A nanobody against a DUF3168 domain-containing protein

A helical surface that mixes small polar groups, charges and nonpolar patches poses a problem of balance: a binder must cover the nonpolar parts while replacing the hydrogen bonds that polar groups lose when water is displaced. The DUF3168 domain-containing protein of Jeotgalibacillus proteolyticus offers such a surface to a nanobody. All structures and outcomes below are computed, not measured, and real binding may differ.

Target sequence: MIKLRSHINSLLKTFNPRVYYQTRSASAAFPYIIYSFLPSFTEEELEVLPLDIDIWDNKTDTTEIEELASQLWKDLRQYHHIDKDMQFVIYRQSRMPELDEAETGLRRRKLTFHIRYFDRTI

Starting nanobody: QVQLQESGGGLVQPGGSLRLSCAASGSTSSIQAMGWYRQVPGKERELVATINNDGFELFADSARGRFTISRGNAKNTVYLQMNNLKPEDTAVYYCWSVDKSDDGEETWGQGTQVTVSS

The predicted pose of the binder on its target:
Amino acid sequence: MIKLRSHINSLLKTFNPRVYYQTRSASAAFPYIIYSFLPSFTEEELEVLPLDIDIWDNKTDTTEIEELASQLWKDLRQYHHIDKDMQFVIYRQSRMPELDEAETGLRRRKLTFHIRYFDRTI
Amino acid sequence: QVQLQESGGGLVQPGGSLRLSCAASGSTSSIQAMGWYRQVPGKERELVATINNDGFELFADSARGRFTISRGNAKNTVYLQMNNLKPEDTAVYYCWSVDKSDDGEETWGQGTQVTVSS
């Protein structure tokens, strides 16, 4: 999991410089990406790891984060990685509409992917 | 600290090509991704192309199909090959890098002017 997490972080850094696992820092600049994994499950004898990606911004003009979400949705599709320790493929699962928080003025876009994951060390 | 040095800008006619180069020095082992942004006066910097340590390449839609990004053998140099240039590509092009920290410490080059006009 540490290697998968490191690889996902590196991948997301091509899209945005600020990338956090689970929790942003208190000083996080906008926009930023938060990603997390949900509990894995087995489908057809293969491990599936859900990947949640949230994009946050504080601007009323949402063009930047909508373009970022569109780019993630397009360019993570069927991303494939293999090395001596792991093999995985990323599939698109769902894209949430605008989830703005009126009280805080924050803007949010949420994407969900499935990682089909194979641990090559076991 | 990381330092970035660009080269390769200039004046070119529409339909022409340019190759930009960027060399990183200093704490280069801290770099997680490198690439190119551009800025037209009066507008914000916009992403053109980025590449990470694993070779994943990302392009803005305006660059896709016309530009390619690559790394030198030592991975401290990034290149942007720009083909079929249009007047809309006229901008200052900045080399960019981001480190491995979660806050994403960015480093920018000084910029190199690309001008596309007849």

Numbering is sequential along each chain, without an antibody scheme. Edits are always in the nanobody, and the starting design is the first running best.

(1) Asp54Tyr, in CDR2, gives a much lower predicted affinity. The aspartate hydrogen-bonds to and rests against target His7, whereas the mutant cannot be placed with confidence. A bulky ring may be a poor substitute for a compact hydrogen-bond acceptor here.

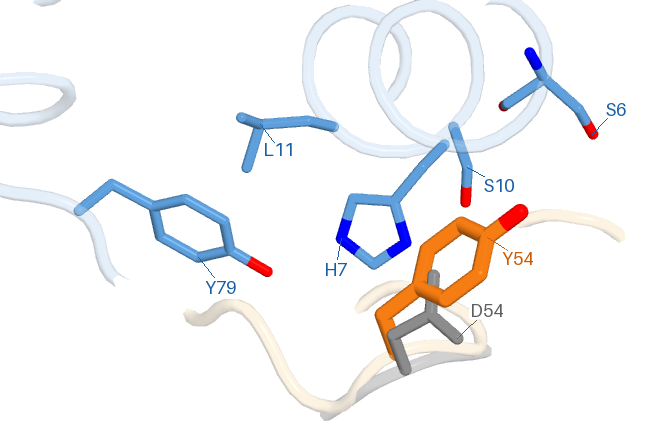
Asp54Tyr overlaid on the earlier pose near target His7, Ser10 and Tyr79, with the old side chain gray, the new one orange and target residues blue. Only one of the repeated predictions is pictured each time, with dashes for its possible hydrogen bonds; the discussion ignores those that don't recur across predictions.

(2) Phe56Leu + Gly104Asn is far less likely to bind, by the model. Phe56 in CDR2 covers target Leu11, Thr14, Phe15 and Tyr79, while Gly104 in CDR3 only grazes Lys13 and Pro17. No reliable pose emerges, and either the lost ring or the lost glycine could be responsible.

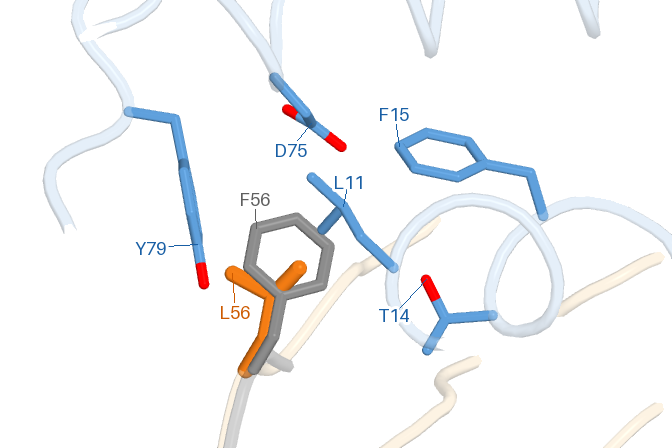
Phe56Leu beside target Leu11, Thr14, Phe15 and Tyr79.

(3) With Asn52Asp + Gly104Leu, predicted affinity falls sharply. Asn52 in CDR2 hydrogen-bonds to both side chain and backbone of target Ser10. Aspartate lacks its donor group, and leucine adds bulk to CDR3, but the mutant's placement is uncertain and the effects cannot be separated.

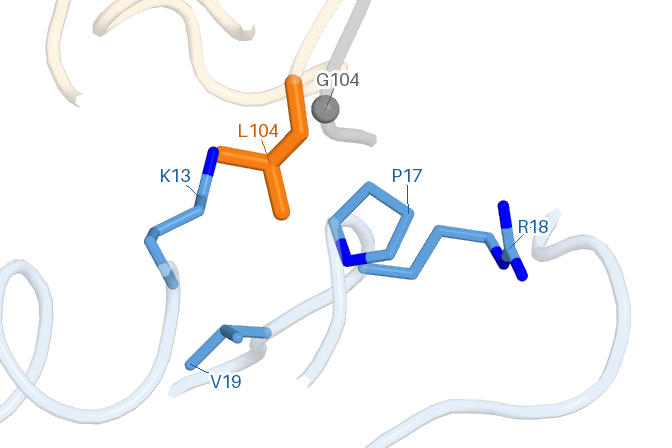
Gly104Leu overlaid on the earlier pose near target Lys13, Pro17 and Arg18.

(4) Asp102Trp leaves the predicted affinity far lower. This CDR3 aspartate pairs its backbone with that of target Val19 and leans on Tyr20. The mutant has no dependable pose; perhaps the loop cannot accommodate an indole while keeping that pairing.

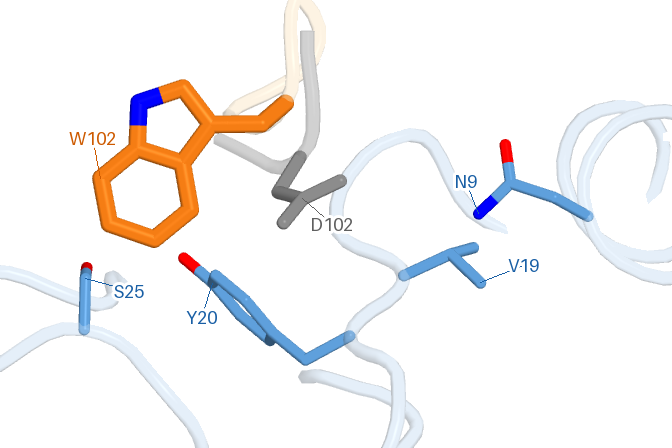
Asp102Trp overlaid on the earlier pose near target Val19, Tyr20 and Ser25.

(5) By the model, Asn52Leu is much less likely to bind, and no convincing complex forms. Leucine resembles asparagine in size but cannot supply its side-chain hydrogen bonding to target Ser10, which suggests that this position needs polarity as well as shape.

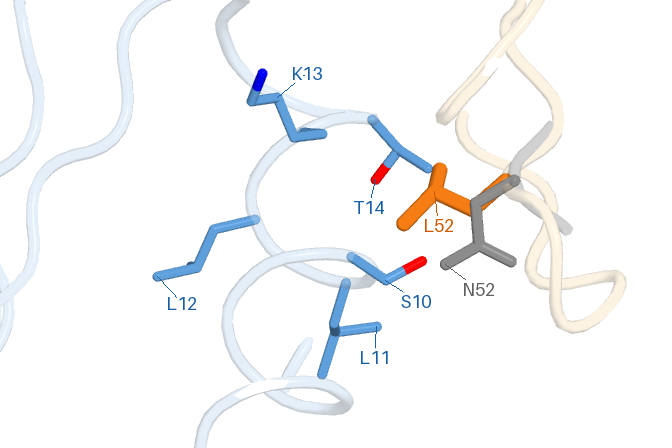
Asn52Leu overlaid on the earlier pose near target Ser10 and Thr14.

(6) Leu58Phe, in CDR2, has a lower predicted affinity. Leucine lies against target Thr14, Phe15, Gln71 and Asp75, but the mutant docks differently, with phenylalanine on Leu46, Gln87, Val89 and Arg116. The rigid ring may suit the original, partly polar site poorly.

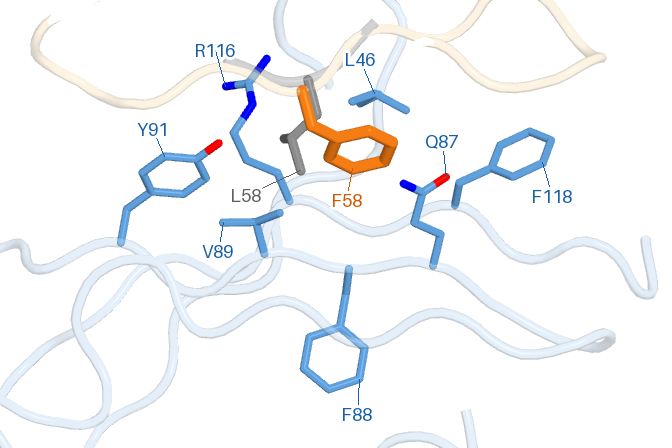
Leu58Phe near target Leu46, Gln87, Val89 and Arg116, with the old binder overlaid on the new pose.

(7) For Asp54Ser + Val98Ile, predicted affinity is much lower, with no trustworthy pose. Serine shortens and neutralizes the partner of target His7, while isoleucine enlarges a CDR3 side chain resting on Lys13 and Pro17. Either could disturb the fit.

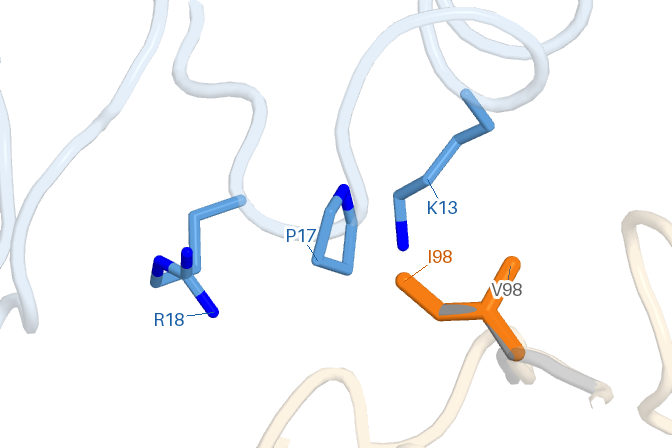
Val98Ile overlaid on the earlier pose near target Lys13, Pro17 and Arg18.

(8) Ala33Val + Leu58Arg has a higher predicted affinity and becomes the running best. In CDR1, alanine scarcely reaches target Lys13, whereas valine packs against Lys13 and Thr14. Arginine retains leucine's packing on Thr14 and Phe15, adding a salt bridge to Asp75 and hydrogen bonds to Gln71 and the Thr14 backbone. These gains appear to outweigh contacts lost by nanobody Thr50 and Phe59, though neither edit can be credited alone.

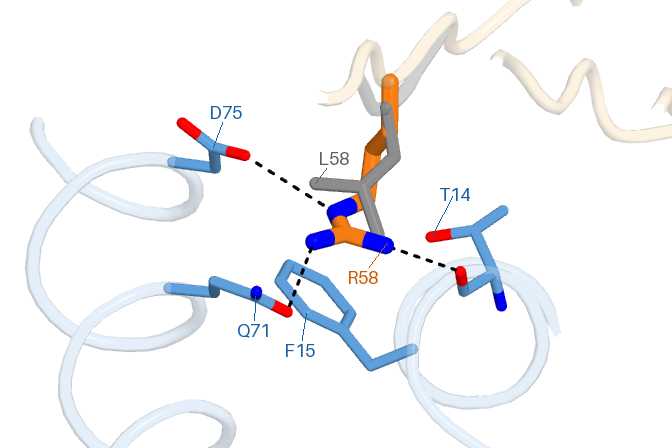
Leu58Arg beside target Thr14, Phe15, Gln71 and Asp75.

(9) Lys100Asn leaves predicted affinity about the same and is not kept. Both side chains at this CDR3 position merely brush target Lys13, so there is apparently little to gain or lose in this pose.

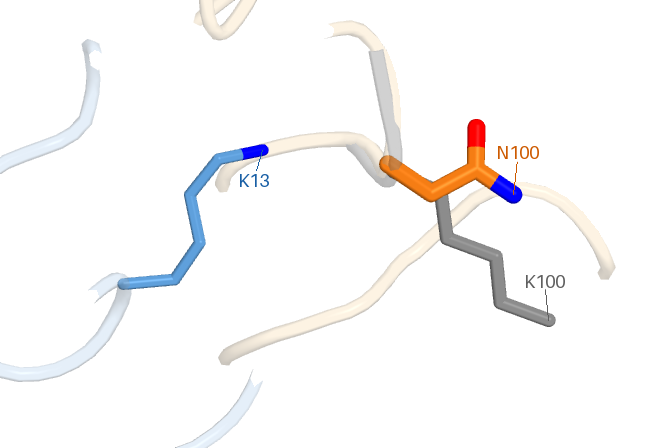
Lys100Asn near target Lys13.

(10) Gly104Leu makes binding far less likely, by the model. Leucine packs against target Pro17 and Arg18, where glycine made little contact, but nanobody Asp102 loses its hold on Val19 and Tyr20, and framework Asp61 its salt bridge to Lys74. Filling the space seems to cost the loop its arrangement.

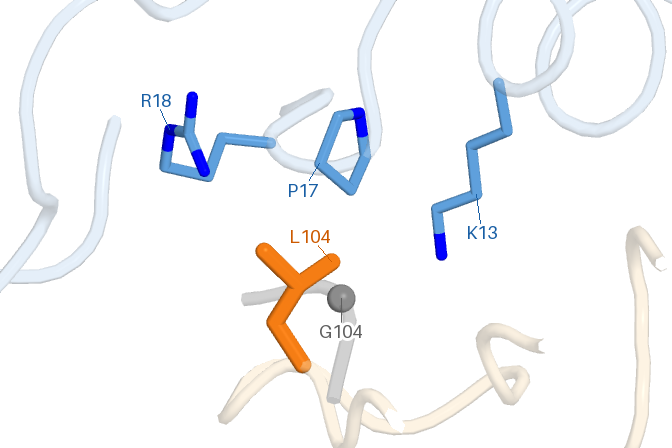
Gly104Leu beside target Lys13, Pro17 and Arg18.

(11) Predicted affinity is much lower for Gly104Asp. The aspartate gains a salt bridge to target Lys13 and a hydrogen bond to the Val19 backbone, yet nanobody Ser101 releases Lys13, and Asp102 again leaves Val19 and Tyr20. Since nonpolar and charged replacements fare alike, glycine's small size or backbone freedom is probably what matters.

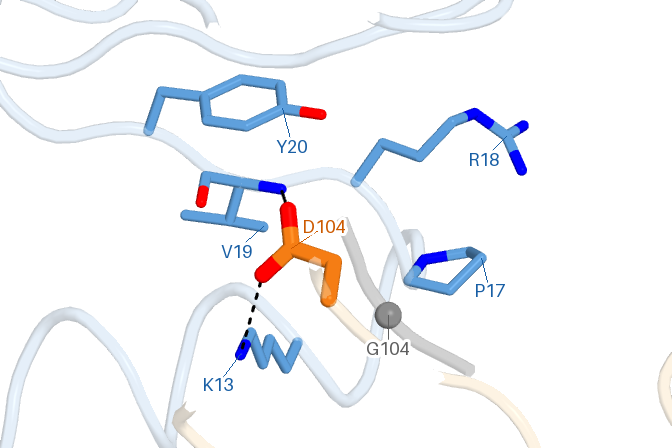
Gly104Asp beside target Lys13, Pro17, Arg18 and Val19.

(12) Arg58Val is less likely to bind, by the model. Valine still touches target Thr14 and Phe15 but forfeits the hydrogen bonds and the Asp75 salt bridge. This single edit supports the inference that arginine's long reach and charged tip contribute beyond nonpolar packing.

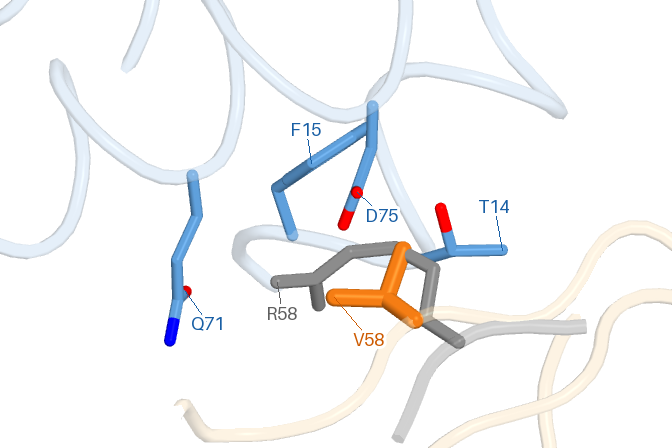
Arg58Val beside target Thr14, Phe15, Gln71 and Asp75.

(13) Phe56Pro + Asp102Ser brings a large drop in predicted affinity, and its pose is unresolved. Proline removes the ring covering target Leu11, Phe15 and Tyr79 and constrains CDR2, while serine alters the residue beside Val19 and Tyr20. Their separate costs are unknown.

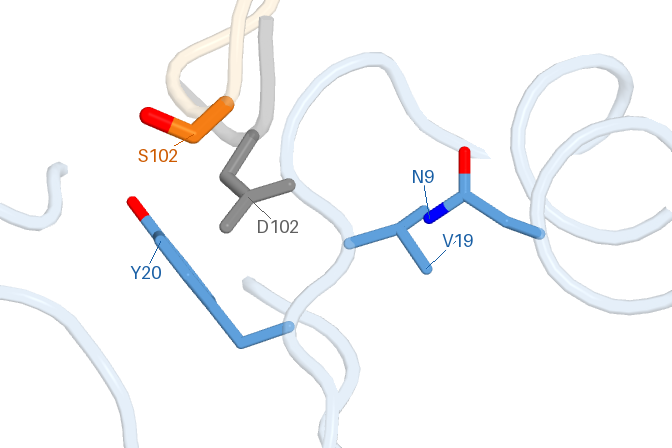
Asp102Ser overlaid on the earlier pose near target Asn9, Val19 and Tyr20.

(14) Gln32Ile + Asp103Arg is about as likely to bind as the running best, by the model, and is not carried forward. In CDR1, isoleucine keeps glutamine's packing on target Ser10 and Lys13 without its hydrogen bonds to Asn9 and Lys13. In CDR3, arginine gives up aspartate's bonds to Tyr20 and Ser25 and makes only glancing contact. Those bonds may be dispensable, unless opposing effects cancel.

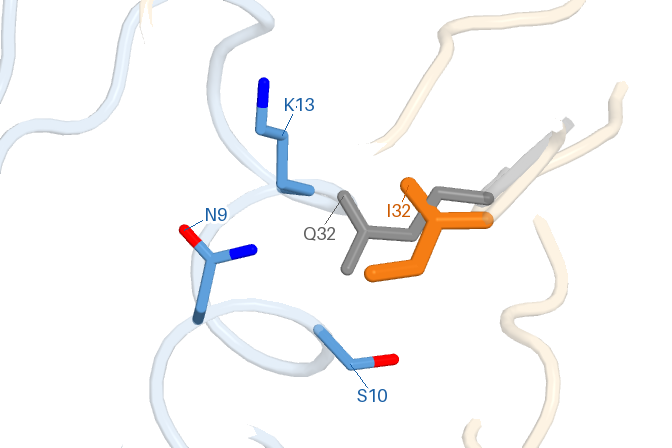
Gln32Ile beside target Asn9, Ser10 and Lys13.

(15) Asp103Gln raises predicted affinity and becomes the running best. The pose shifts: instead of bonding to target Tyr20 and Ser25, residue 103 now bonds through its backbone to Asn9 and Lys13. Nanobody Val33 gains packing on Ser10, Thr50 returns to Thr14, and Asn52 bonds to Tyr79, while Gln32 releases Asn9 and Lys13. The benefit probably comes from this reseating more than from any contact of the glutamine side chain.

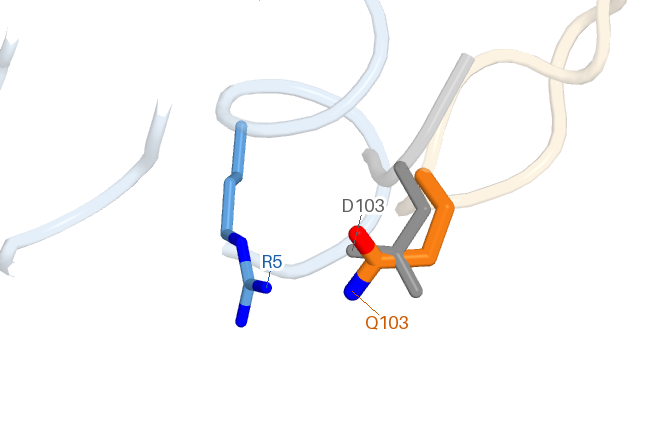
Asp103Gln near target Arg5, with the old binder overlaid on the new pose.

(16) With Arg58His + Val98His, predicted affinity is far lower. His58 keeps a hydrogen bond to target Gln71 but lacks the Asp75 salt bridge and the bond to the Thr14 backbone. His98 trades packing on Ser10 for hydrogen bonds to Lys13 and the Pro17 backbone. The pose moves and nanobody Asn52 and Asp54 lose Tyr79, so the cost may be spread across the interface.

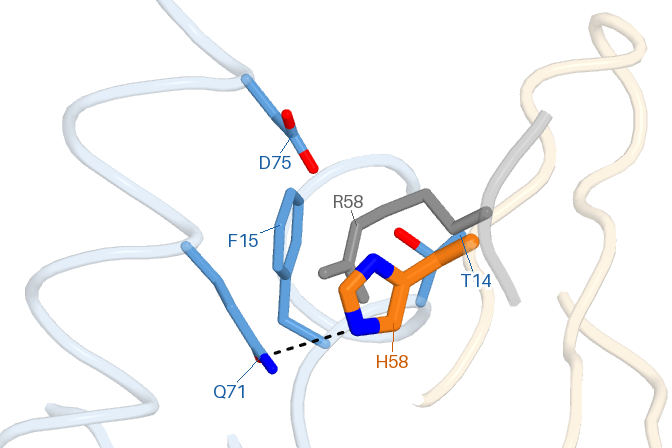
Arg58His beside target Thr14, Phe15, Gln71 and Asp75.

(17) Thr28Ile + Arg58Leu is much less likely to bind, by the model. Residue 28 in CDR1 has no lasting target contact in either form. Leucine lies against target Gln71 and Asp75 without arginine's polar bonds, and a shift in pose breaks the bonds from nanobody Asn52 and Asp54 to Tyr79. Arginine's loss is the likelier cause, although it is not isolated here.

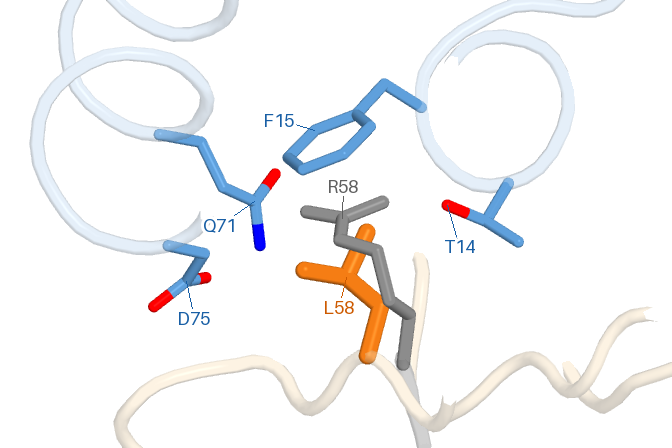
Arg58Leu beside target Thr14, Phe15, Gln71 and Asp75.

(18) Predicted affinity drops steeply with Phe56Asn + Lys100Thr. Asparagine still touches target Leu11 and hydrogen-bonds to Tyr79, but abandons Phe15 and Asp75. As the pose shifts, the backbone of residue 100 bonds to Lys13 instead of Ser6. A small amide plausibly cannot replace the ring's coverage, though the threonine may also contribute.

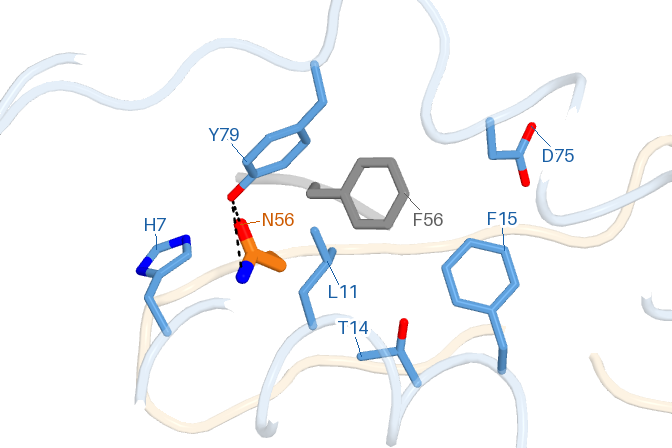
Phe56Asn beside target Leu11, Phe15, Asp75 and Tyr79.

(19) Asp102Ser lowers predicted affinity. In the running best, aspartate only skirts target Ile2, Arg5 and Asn9; serine restores the earlier backbone pairing with Val19 and packing on Tyr20. The pose shifts, however, and nanobody Val33, Thr50 and Asn52 lose their contacts with Ser10, Thr14 and Tyr79, respectively. Aspartate may therefore matter by influencing where the loop settles.

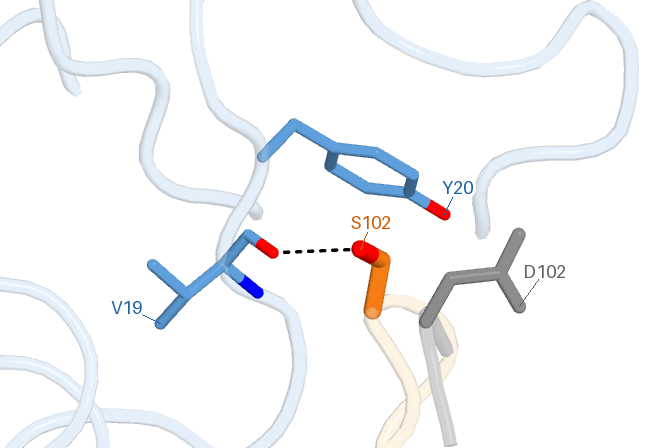
Asp102Ser near target Val19 and Tyr20, with the old binder overlaid on the new pose.

The best design overall is mutant 15, which carries Ala33Val + Leu58Arg + Asp103Gln. Its predicted affinity is much higher than that of the start, and its interface is modelled with confidence.

Final nanobody: QVQLQESGGGLVQPGGSLRLSCAASGSTSSIQVMGWYRQVPGKERELVATINNDGFERFADSARGRFTISRGNAKNTVYLQMNNLKPEDTAVYYCWSVDKSDQGEETWGQGTQVTVSS

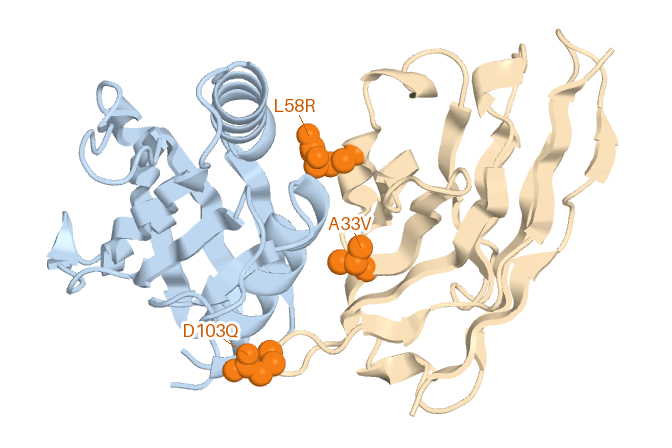
The final complex, with the target pale blue, the nanobody pale orange and side chains that differ from the start as orange spheres.

The predictions favor a binder whose CDR2 matches the mixed chemistry of the target's helices. Position 58 calls for arginine, whose stem packs on target Thr14 and Phe15 while its tip reaches Gln71 and Asp75. Position 56 appears to want an aromatic ring over Leu11, Phe15 and Tyr79, although it is only ever changed alongside another edit. Compact polar side chains suit positions 52 and 54, with asparagine bonding to target Tyr79 and aspartate to His7, Tyr79 and His81. Valines at 33 and 98 provide modest packing around target Ser10, Lys13 and Thr14.

In CDR3, the predictions favor Asp102, Gln103 and Gly104, in a loop that bonds through its backbone to target Ser6, Asn9 and Lys13, with nanobody Glu106 forming a salt bridge to Lys13. They disfavor large rings at 54 and 102, leucine at 52, uncharged replacements for Arg58, and the side chains tried at 104. Above all, they argue against gaining a local contact at the expense of how the rest of the nanobody sits.